User: Which surface of the bacterial flagellar protein FliS does this nanobody cover?

Target: MQNYTTLNNRRPNMNPYLVKDILEATQQQLVIKLYDLAIVSCKKHELRKTNNAIQALIDALNFEEENASQIATGLFKLYKYCQDQMRNSNYPIVVRILSELRESWVSVFNNN

Starting nanobody: EVQLVESGGGLVQAGGSLRLSCVASGIDFSSAVLAWYRQPPGNERDWVATILLSMTFYADSVKGRFTVSRDNAKNTLYLQMNSLEPEDTATYYCWDDEDSIWGQGTLVTVSS

Backbone model:
């Protein structure tokens, strides 16, 4: 999500792949860990754990990013839908949606 | 004043194809979380597919055979069903998550 990258206006003479890997890894690992927590807890039918993990994904949305406002709104609606489905014990819907979103994030992170 | 009207159901032979439509009114269609569910005779309503923006999600039982799509200019949600099996026999409903509204349903009967 995220990304306000760059309060740092200066570019030190560093290996670009090293800098990118460090920044992407911390962001990737956080987002991916939240998805994994939600998916695992959903498979165990754990409503509070699942919806708390999804809430953390909601809270991480940044509606101020350019070009991202429609996507952030869409993710917000989809995360809320998943929380509602958990309250209705519709666990397979939540697993499917979160798993496919997770893979989309992995794809984006790997193609940078 | 929110309405969802399904159509396109009918009798079709196994292996055949059918396209269902759901015309929506009174909602912000282009940003809605919309879904198809089905209720086989004598059974509970099962999730089939969900769409938001360009993101689509499918139940395992229909993945690869069914395609959900929408036409924002016509406020219409579609379900293209291919390679139909007798187990696909059900009343199909569209669902608008934000308003928690079902359509009246359209019956699909797949004969052997």
């Amino acid at each position: 999500m995220q990304n306000y990258t760059t309060l740092n206006n200066r570019r030190p003479n560093m290996n670009p792949y090293l800098v990118k890997d460090i920044l992407e890894a911390t962001q990737q690992q956080l987002v991916i860990k939240l998805y994994d927590l939600a998916i695992v807890s959903c498979k165990k039918h754990e409503l509070r754990k699942t919806n708390n993990a999804i809430q953390a994904l909601i809270d991480a949305l940044n509606f101020e990013e350019e070009n991202a406002s429609q996507i952030a709104t869409g993710l917000f609606k989809l995360y809320k839908y998943c929380q509602d489905q958990m309250r209705n014990s519709n666990y397979p819907i939540v697993v499917r949606i979160l798993s496919e979103l997770r893979e989309s994030w992995v794809s984006v992170f790997n193609n940078n | 004043e929110v309405q969802l009207v399904e159509s396109g159901g009918g009798l079709v032979q196994a292996g055949g194809s059918l396209r269902l439509s759901c015309v929506a009114s009174g909602i912000d269609f282009s940003s809605a979380v919309l879904a198809w569910y089905r209720q086989p005779p004598g059974n509970e309503r099962d999730w089939v597919a969900t769409i938001l923006l360009s993101m689509t999600f499918y139940a395992d039982s229909v993945k690869g055979r069914f395609t959900v799509s929408r036409d924002n200019a016509k406020n219409t949600l579609y379900l293209q069903m291919n390679s139909l099996e007798p187990e696909d026999t059900a009343t199909y409903y569209c669902w608008d998550d934000e308003d928690s509204i079902w359509g009246q349903g359209t019956l699909v009967t797949v004969s052997s």

Advisor: It covers a helical face, where FliS presents hydrophobic L78, I93, I97 and L101, aromatic Y81, and charged K77, R96 and E100. Numbering runs sequentially along each chain, not by an antibody scheme. The structures and all effects on binding here come from computation, not experiment.

User: Nanobody V33, in CDR1, rests against FliS K77 and Y81. So if I introduce V33→L, does predicted binding go down?

Advisor: No, it goes up. L33 keeps Y81 and trades K77 for L78, although nanobody T50 stops packing against Y81. The longer side chain probably reaches a better hydrophobic partner. This design becomes the parent sequence, the best so far and the basis for further mutations.

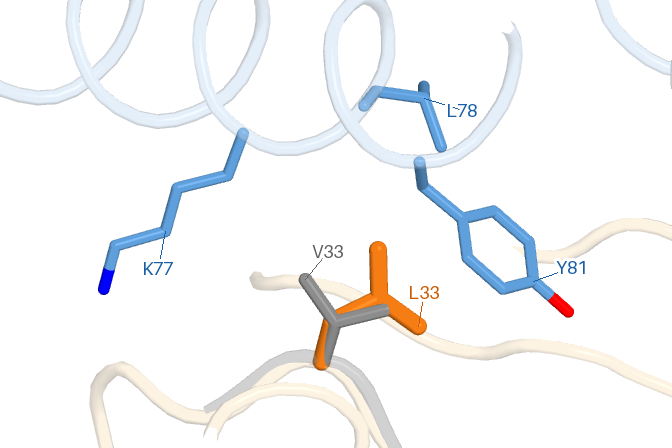
V33→L near FliS K77, L78 and Y81, with the old side chain gray, the new one orange and target residues blue. These views use one predicted model apiece and draw its polar contacts as dashes; the discussion ignores those that don't recur across predictions.

User: Nanobody S31 makes a backbone hydrogen bond to FliS K77, S54 has no steady partner, F57 lies against L78, I97, E100 and L101, and D97 sits on Y81 near like-charged D84. Is S31→N + S54→N + F57→L + D97→S a stronger binder?

Advisor: No, it is predicted to be much weaker, with no reliable placement on FliS. Losing the broad ring at 57 may matter, but these mutations cannot be judged separately.

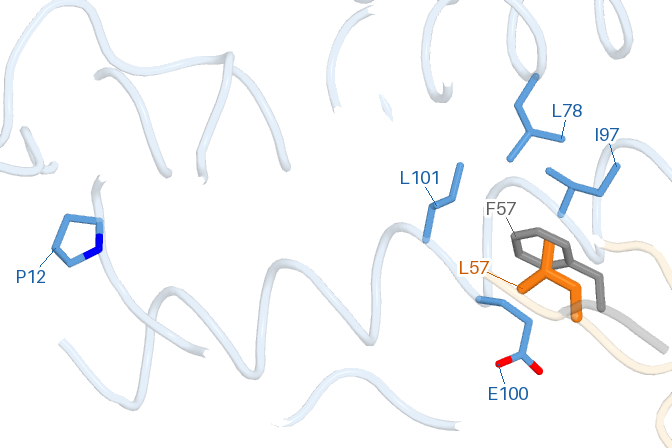
F57→L near FliS L78, I97, E100 and L101.

User: Would F57→W alone, enlarging the ring that meets FliS L78, I97, E100 and L101, make a stronger or a weaker candidate?

Advisor: Weaker, the prediction suggests. The complex becomes uncertain, so I cannot assign new contacts. Tryptophan may be too bulky for the space phenylalanine fills.

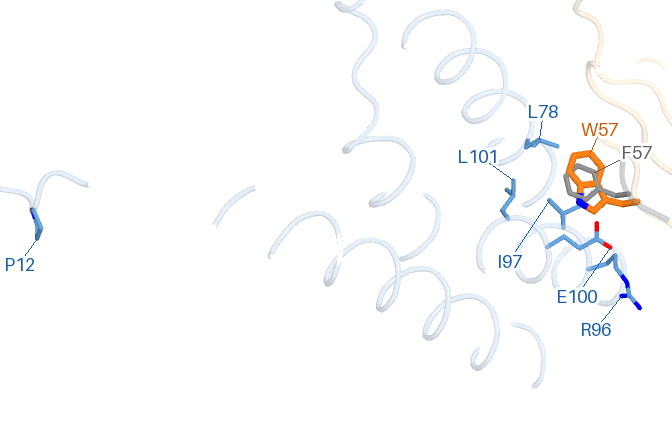
F57→W near FliS L78, I97, E100 and L101.

User: In CDR2, L53 touches FliS Q70, S54 is free, and M55 and F57 share FliS L78. If I introduce L53→R + S54→N + M55→R + F57→I, does binding go down?

Advisor: Yes, it drops sharply in the prediction, and no dependable binding arrangement emerges. Bringing charge to a hydrophobic patch while removing a ring could both be costly.

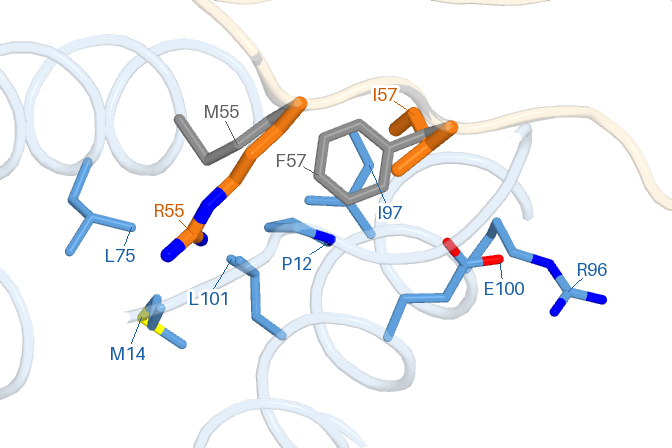
M55→R and F57→I near FliS L75, I97 and L101, overlaid on the parent's pose.

User: Nanobody S31 bonds to FliS K77, which E98 now only grazes, while M55 meets L78 and D97 meets Y81. Is S31→F + M55→K + D97→Q + E98→L a stronger binder?

Advisor: No, it is expected to be far weaker, and its position on FliS is unresolved. Lysine beside the target's L78 is one suspect among several.

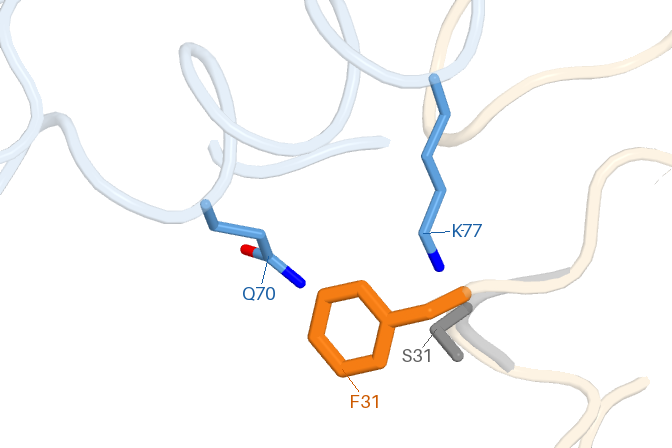
S31→F near FliS Q70 and K77, overlaid on the parent's pose.

User: E98→K reverses the charge of the CDR3 residue that brushes FliS K77. Would that be a stronger or a weaker candidate?

Advisor: Weaker, by the computation. K98 finds no steady partner. Nanobody T50 regains its packing on Y81, but L53 loses Q70 and F57 loses L101. The glutamate may offer a loose attraction to K77 that lysine turns into repulsion.

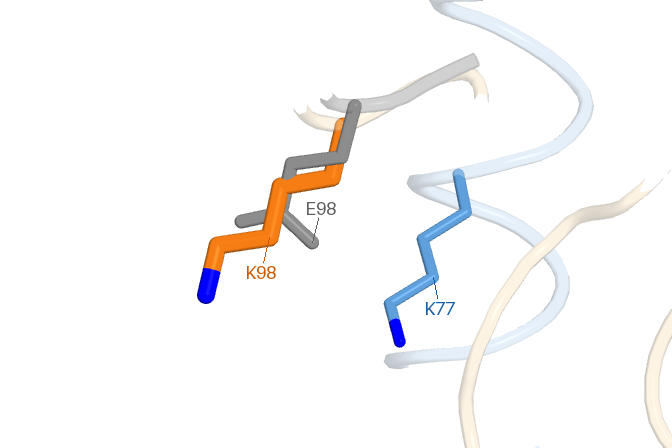
E98→K near FliS K77.

User: Nanobody S54 has no lasting contact with FliS. If I introduce S54→T, does binding go down?

Advisor: No, predicted binding holds steady. T54 makes no lasting contact either, so an extra methyl group apparently changes little. The parent sequence keeps serine.

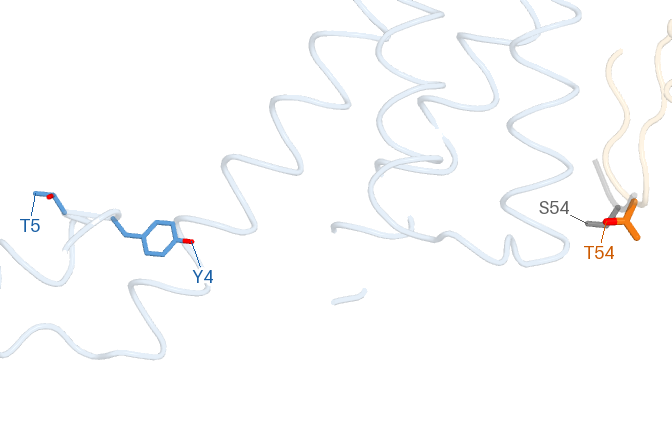
S54→T with FliS Y4 and T5.

User: F57→I alone puts a branched aliphatic side chain where the ring meets FliS L78, I97, E100 and L101. Is it a stronger binder?

Advisor: No, it is modelled as much weaker and cannot be placed with confidence. Hydrophobicity alone seems insufficient here, perhaps because isoleucine cannot span the surface that a flat ring covers.

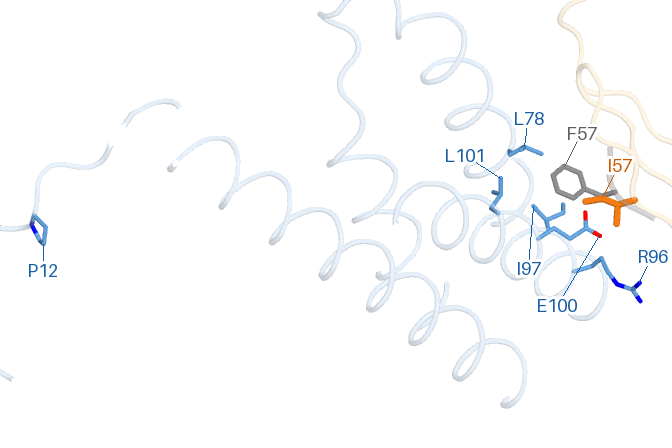
F57→I near FliS L78, I97, E100 and L101.

User: Nanobody L33 contacts FliS L78 and Y81, S54 is unengaged, and Y58 and E98 skim R96 and K77 respectively. Would L33→F + S54→Q + Y58→S + E98→Y be a stronger or a weaker candidate?

Advisor: Far weaker, the model suggests, with no trustworthy complex to inspect. Phenylalanine might crowd the target's L78 and Y81, though this design does not isolate it.

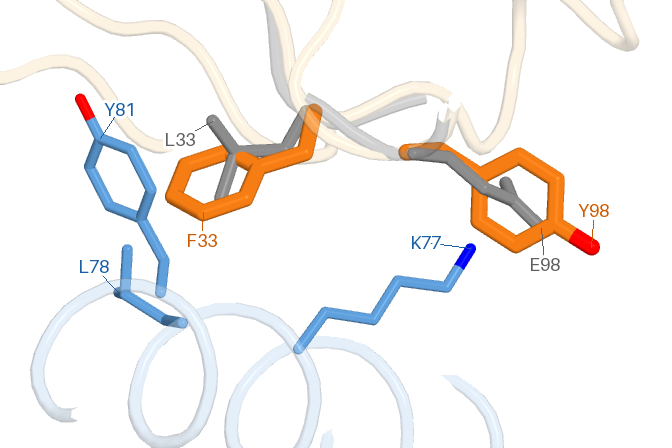
L33→F and E98→Y near FliS K77, L78 and Y81, overlaid on the parent's pose.

User: Nanobody L53 leans on FliS Q70. If I introduce L53→N, does binding go down?

Advisor: No, it stays about level in the prediction. N53 only brushes the target's G74, while nanobody T50 picks up packing on Y81 and F57 loses L101. Position 53 probably lies at the rim, where a polar residue is tolerated. The parent sequence is unchanged.

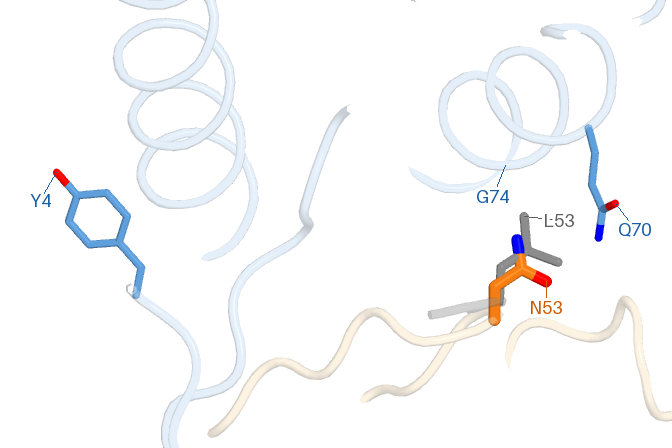
L53→N near FliS Q70 and G74.

User: Nanobody S31 bonds to FliS K77, A35 grazes Y81, S54 is free, and F57 covers the patch around I97. Is S31→Q + A35→L + S54→A + F57→Y a stronger binder?

Advisor: No, computed binding is much weaker, and the docking is uncertain. Extra bulk at 35 or a hydroxyl at 57 could disturb the fit.

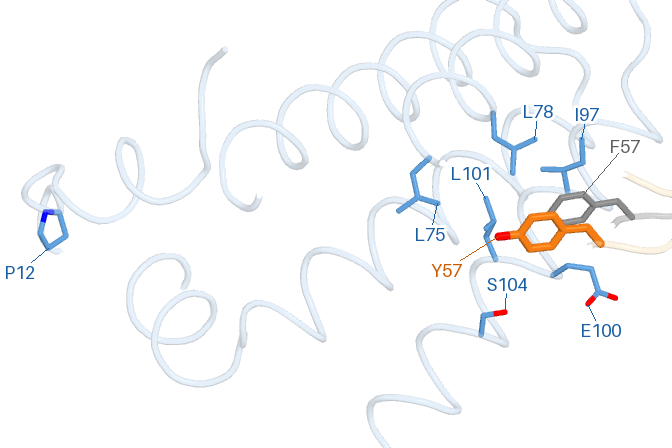
F57→Y near FliS L78, I97, E100 and L101.

User: Nanobody S31 engages FliS K77 and L33 engages L78 and Y81, whereas the nanobody's L34 and S100 have no steady target contact. Would S31→F + L33→I + L34→A + S100→D be a stronger or a weaker candidate?

Advisor: Much weaker, it seems from the model, which settles on no clear arrangement. Besides altering contact residues, this shrinks L34, which may support the nanobody's own core.

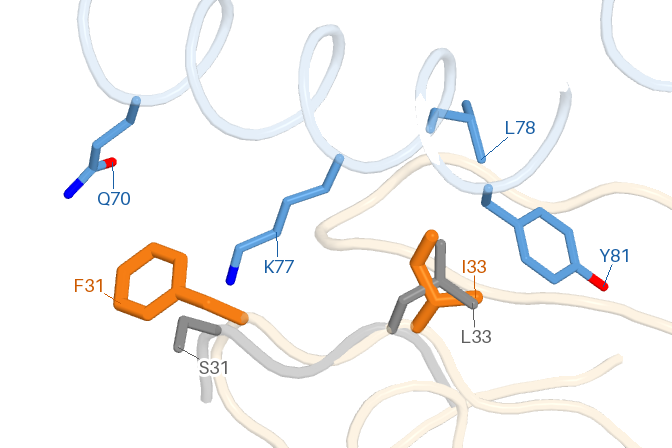
L33→I and S31→F near FliS K77, L78 and Y81.

User: Take nanobody S31 at FliS K77, L33 and F57 on either side of L78, and the nanobody's unengaged S100. If I introduce S31→D + L33→I + F57→Y + S100→G, does binding go down?

Advisor: Yes, it is predicted to fall steeply, leaving no credible contacts to read. Aspartate might attract the target's K77, but any such benefit fails to rescue this combination.

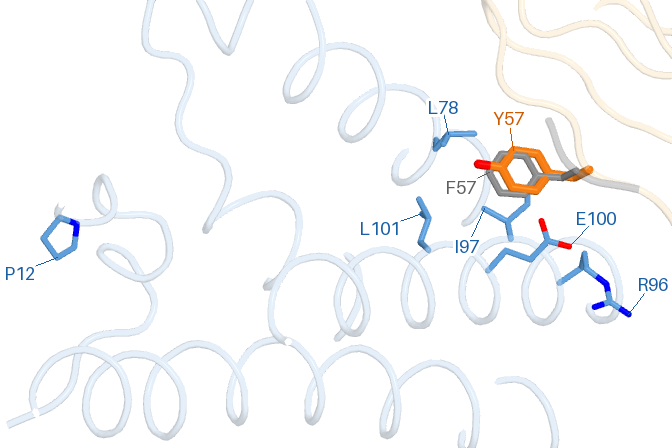
F57→Y near FliS L78, R96, I97 and L101.

User: Nanobody L52 lies along FliS G74, K77 and L78. Is the L52→M variant a stronger binder?

Advisor: Yes, it is predicted to be much stronger. M52 touches the same residues, and nanobody T50 packs against Y81 again. That contact also returned in designs that did not improve, so the contacts alone do not explain the gain. Flexible, unbranched methionine may settle more closely over the helix at G74, which has no side chain. This is the new parent sequence.

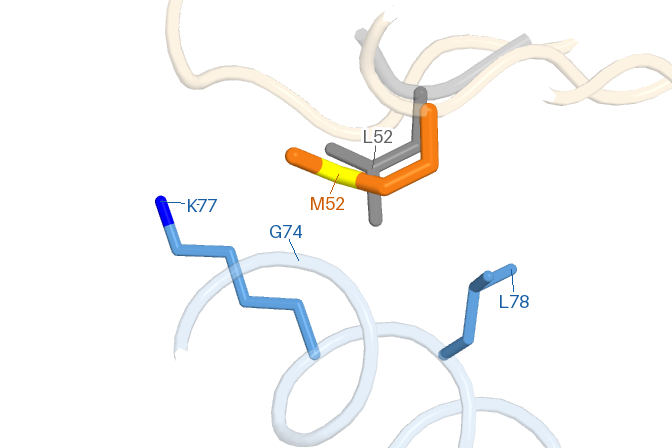
L52→M near FliS G74, K77 and L78.

User: Nanobody M52 now covers that stretch, S31 bonds to FliS K77, L33 meets L78 and Y81, and A35 skims Y81. Would S31→V + L33→M + A35→I + M52→I be a stronger or a weaker candidate?

Advisor: Far weaker, as modelled, with no convincing placement. A stiff, branched residue at 52 could spoil the fit, but the accompanying mutations could also be responsible.

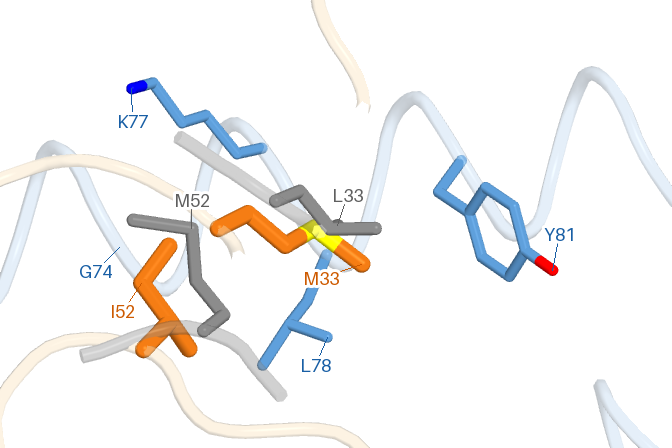
M52→I and L33→M near FliS G74, K77, L78 and Y81.

User: Nanobody L33 still rests on FliS L78 and Y81. If I introduce only L33→I, does binding go down?

Advisor: Yes, computed binding drops sharply, and the complex is no longer well defined. The two residues are isomers, so shape is the likely cause. Isoleucine branches beside the backbone like the original valine, but may have no room for its extra carbon, whereas leucine branches farther out.

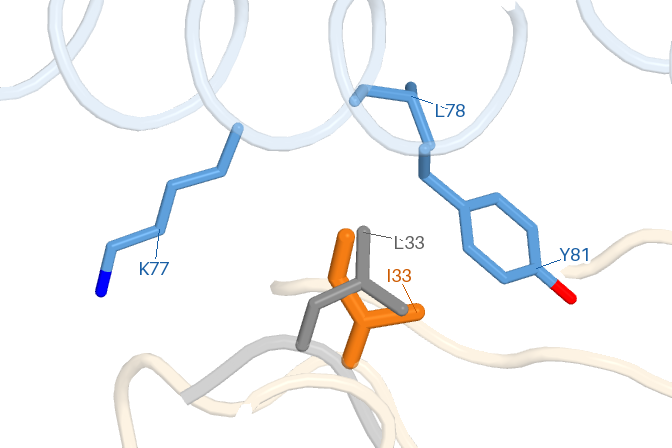
L33→I near FliS K77, L78 and Y81.

User: Nanobody S31 meets FliS K77, L33 meets L78 and Y81, L53 meets Q70, and D97 lies on Y81 near D84. Is S31→L + L33→K + L53→T + D97→E a stronger binder?

Advisor: No, it is expected to be much weaker, and its orientation is unclear. Lysine at 33 would put charge beside a hydrophobic patch and the target's own K77, a plausible but unisolated cause.

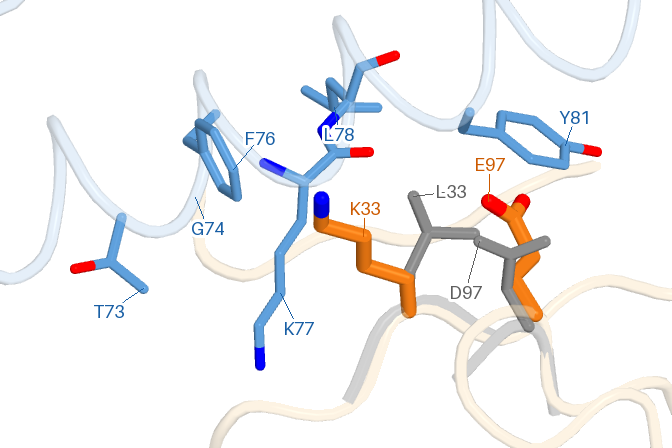
L33→K and D97→E near FliS K77, L78 and Y81, overlaid on the parent's pose.

User: Nanobody T50 hydrogen-bonds to and packs against FliS Y81, L53 touches Q70, S54 is free, and M55 touches L78. Would T50→V + L53→D + S54→I + M55→F be a stronger or a weaker candidate?

Advisor: Stronger, the prediction suggests. V50 gives up the hydrogen bond but stays against Y81, and D53 stays on Q70. I54 reaches the target's I71, while F55 spreads across L75, L78 and L101. Broader hydrophobic coverage is the likely reason, though no single mutation can take the credit. All four enter the parent sequence.

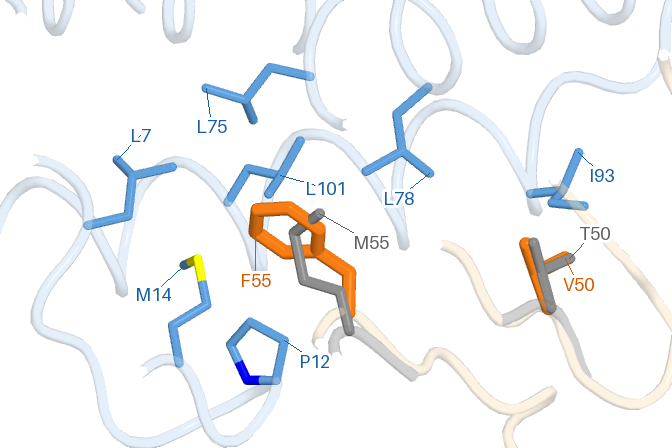
M55→F and T50→V near FliS L75, L78, I93 and L101.

User: In that parent sequence, F57 still meets FliS L78, I97, E100 and L101. If I introduce F57→Y alone, does binding go down?

Advisor: Yes, it falls a long way in the prediction. Y57 keeps L78, I97 and E100 but loses L101. That contact was lost at little cost with L53→N, so the larger problem may be fitting a polar hydroxyl into a tight, mostly hydrophobic space.

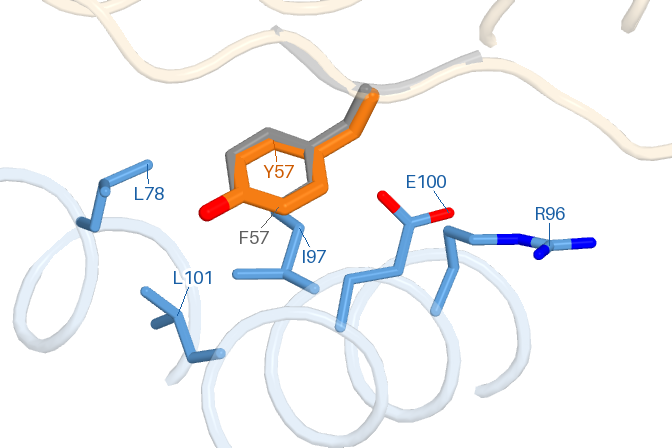
F57→Y near FliS L78, I97, E100 and L101.

User: Which design is best overall?

Advisor: The one carrying V33→L + T50→V + L52→M + L53→D + S54→I + M55→F. It is predicted to bind far better than the start, with a confidently modelled interface.

Final nanobody: EVQLVESGGGLVQAGGSLRLSCVASGIDFSSALLAWYRQPPGNERDWVAVIMDIFTFYADSVKGRFTVSRDNAKNTLYLQMNSLEPEDTATYYCWDDEDSIWGQGTLVTVSS

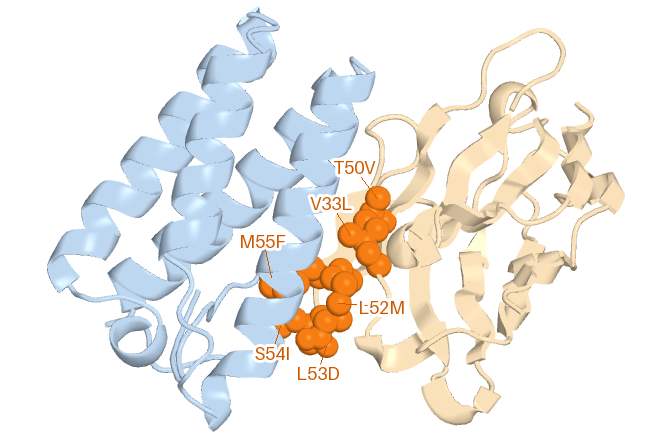
The final complex, with FliS pale blue, the nanobody pale orange and side chains that differ from the start as orange spheres.

User: What does this target want from a binder?

Advisor: The predictions favor closely fitted hydrophobic side chains around FliS L78 and Y81. That means leucine at nanobody position 33, flexible methionine at 52 along the target's G74 and K77, and phenylalanine at 57 across L78, I97, E100 and L101. As a group, V50, D53, I54 and F55 are also favored, extending coverage to the target's I71 and L75. Position 53 appears to tolerate polar residues.

Around this center, the best design keeps hydrogen bonds from nanobody S31 to FliS K77 and from Y37 to Y81, and packs D97 against Y81. Its framework also sets W47 against the target's I93 and R96, with salt bridges from D60 to R96 and K63 to E100. None of these nanobody residues is tested alone.

The predictions argue against isoleucine at 33, against isoleucine, tyrosine or tryptophan at 57, and against lysine at 98. Positive charge at 33 or 55 also looks unfavorable, though it appears only alongside other mutations. On this face of FliS, side-chain shape seems to matter as much as hydrophobicity.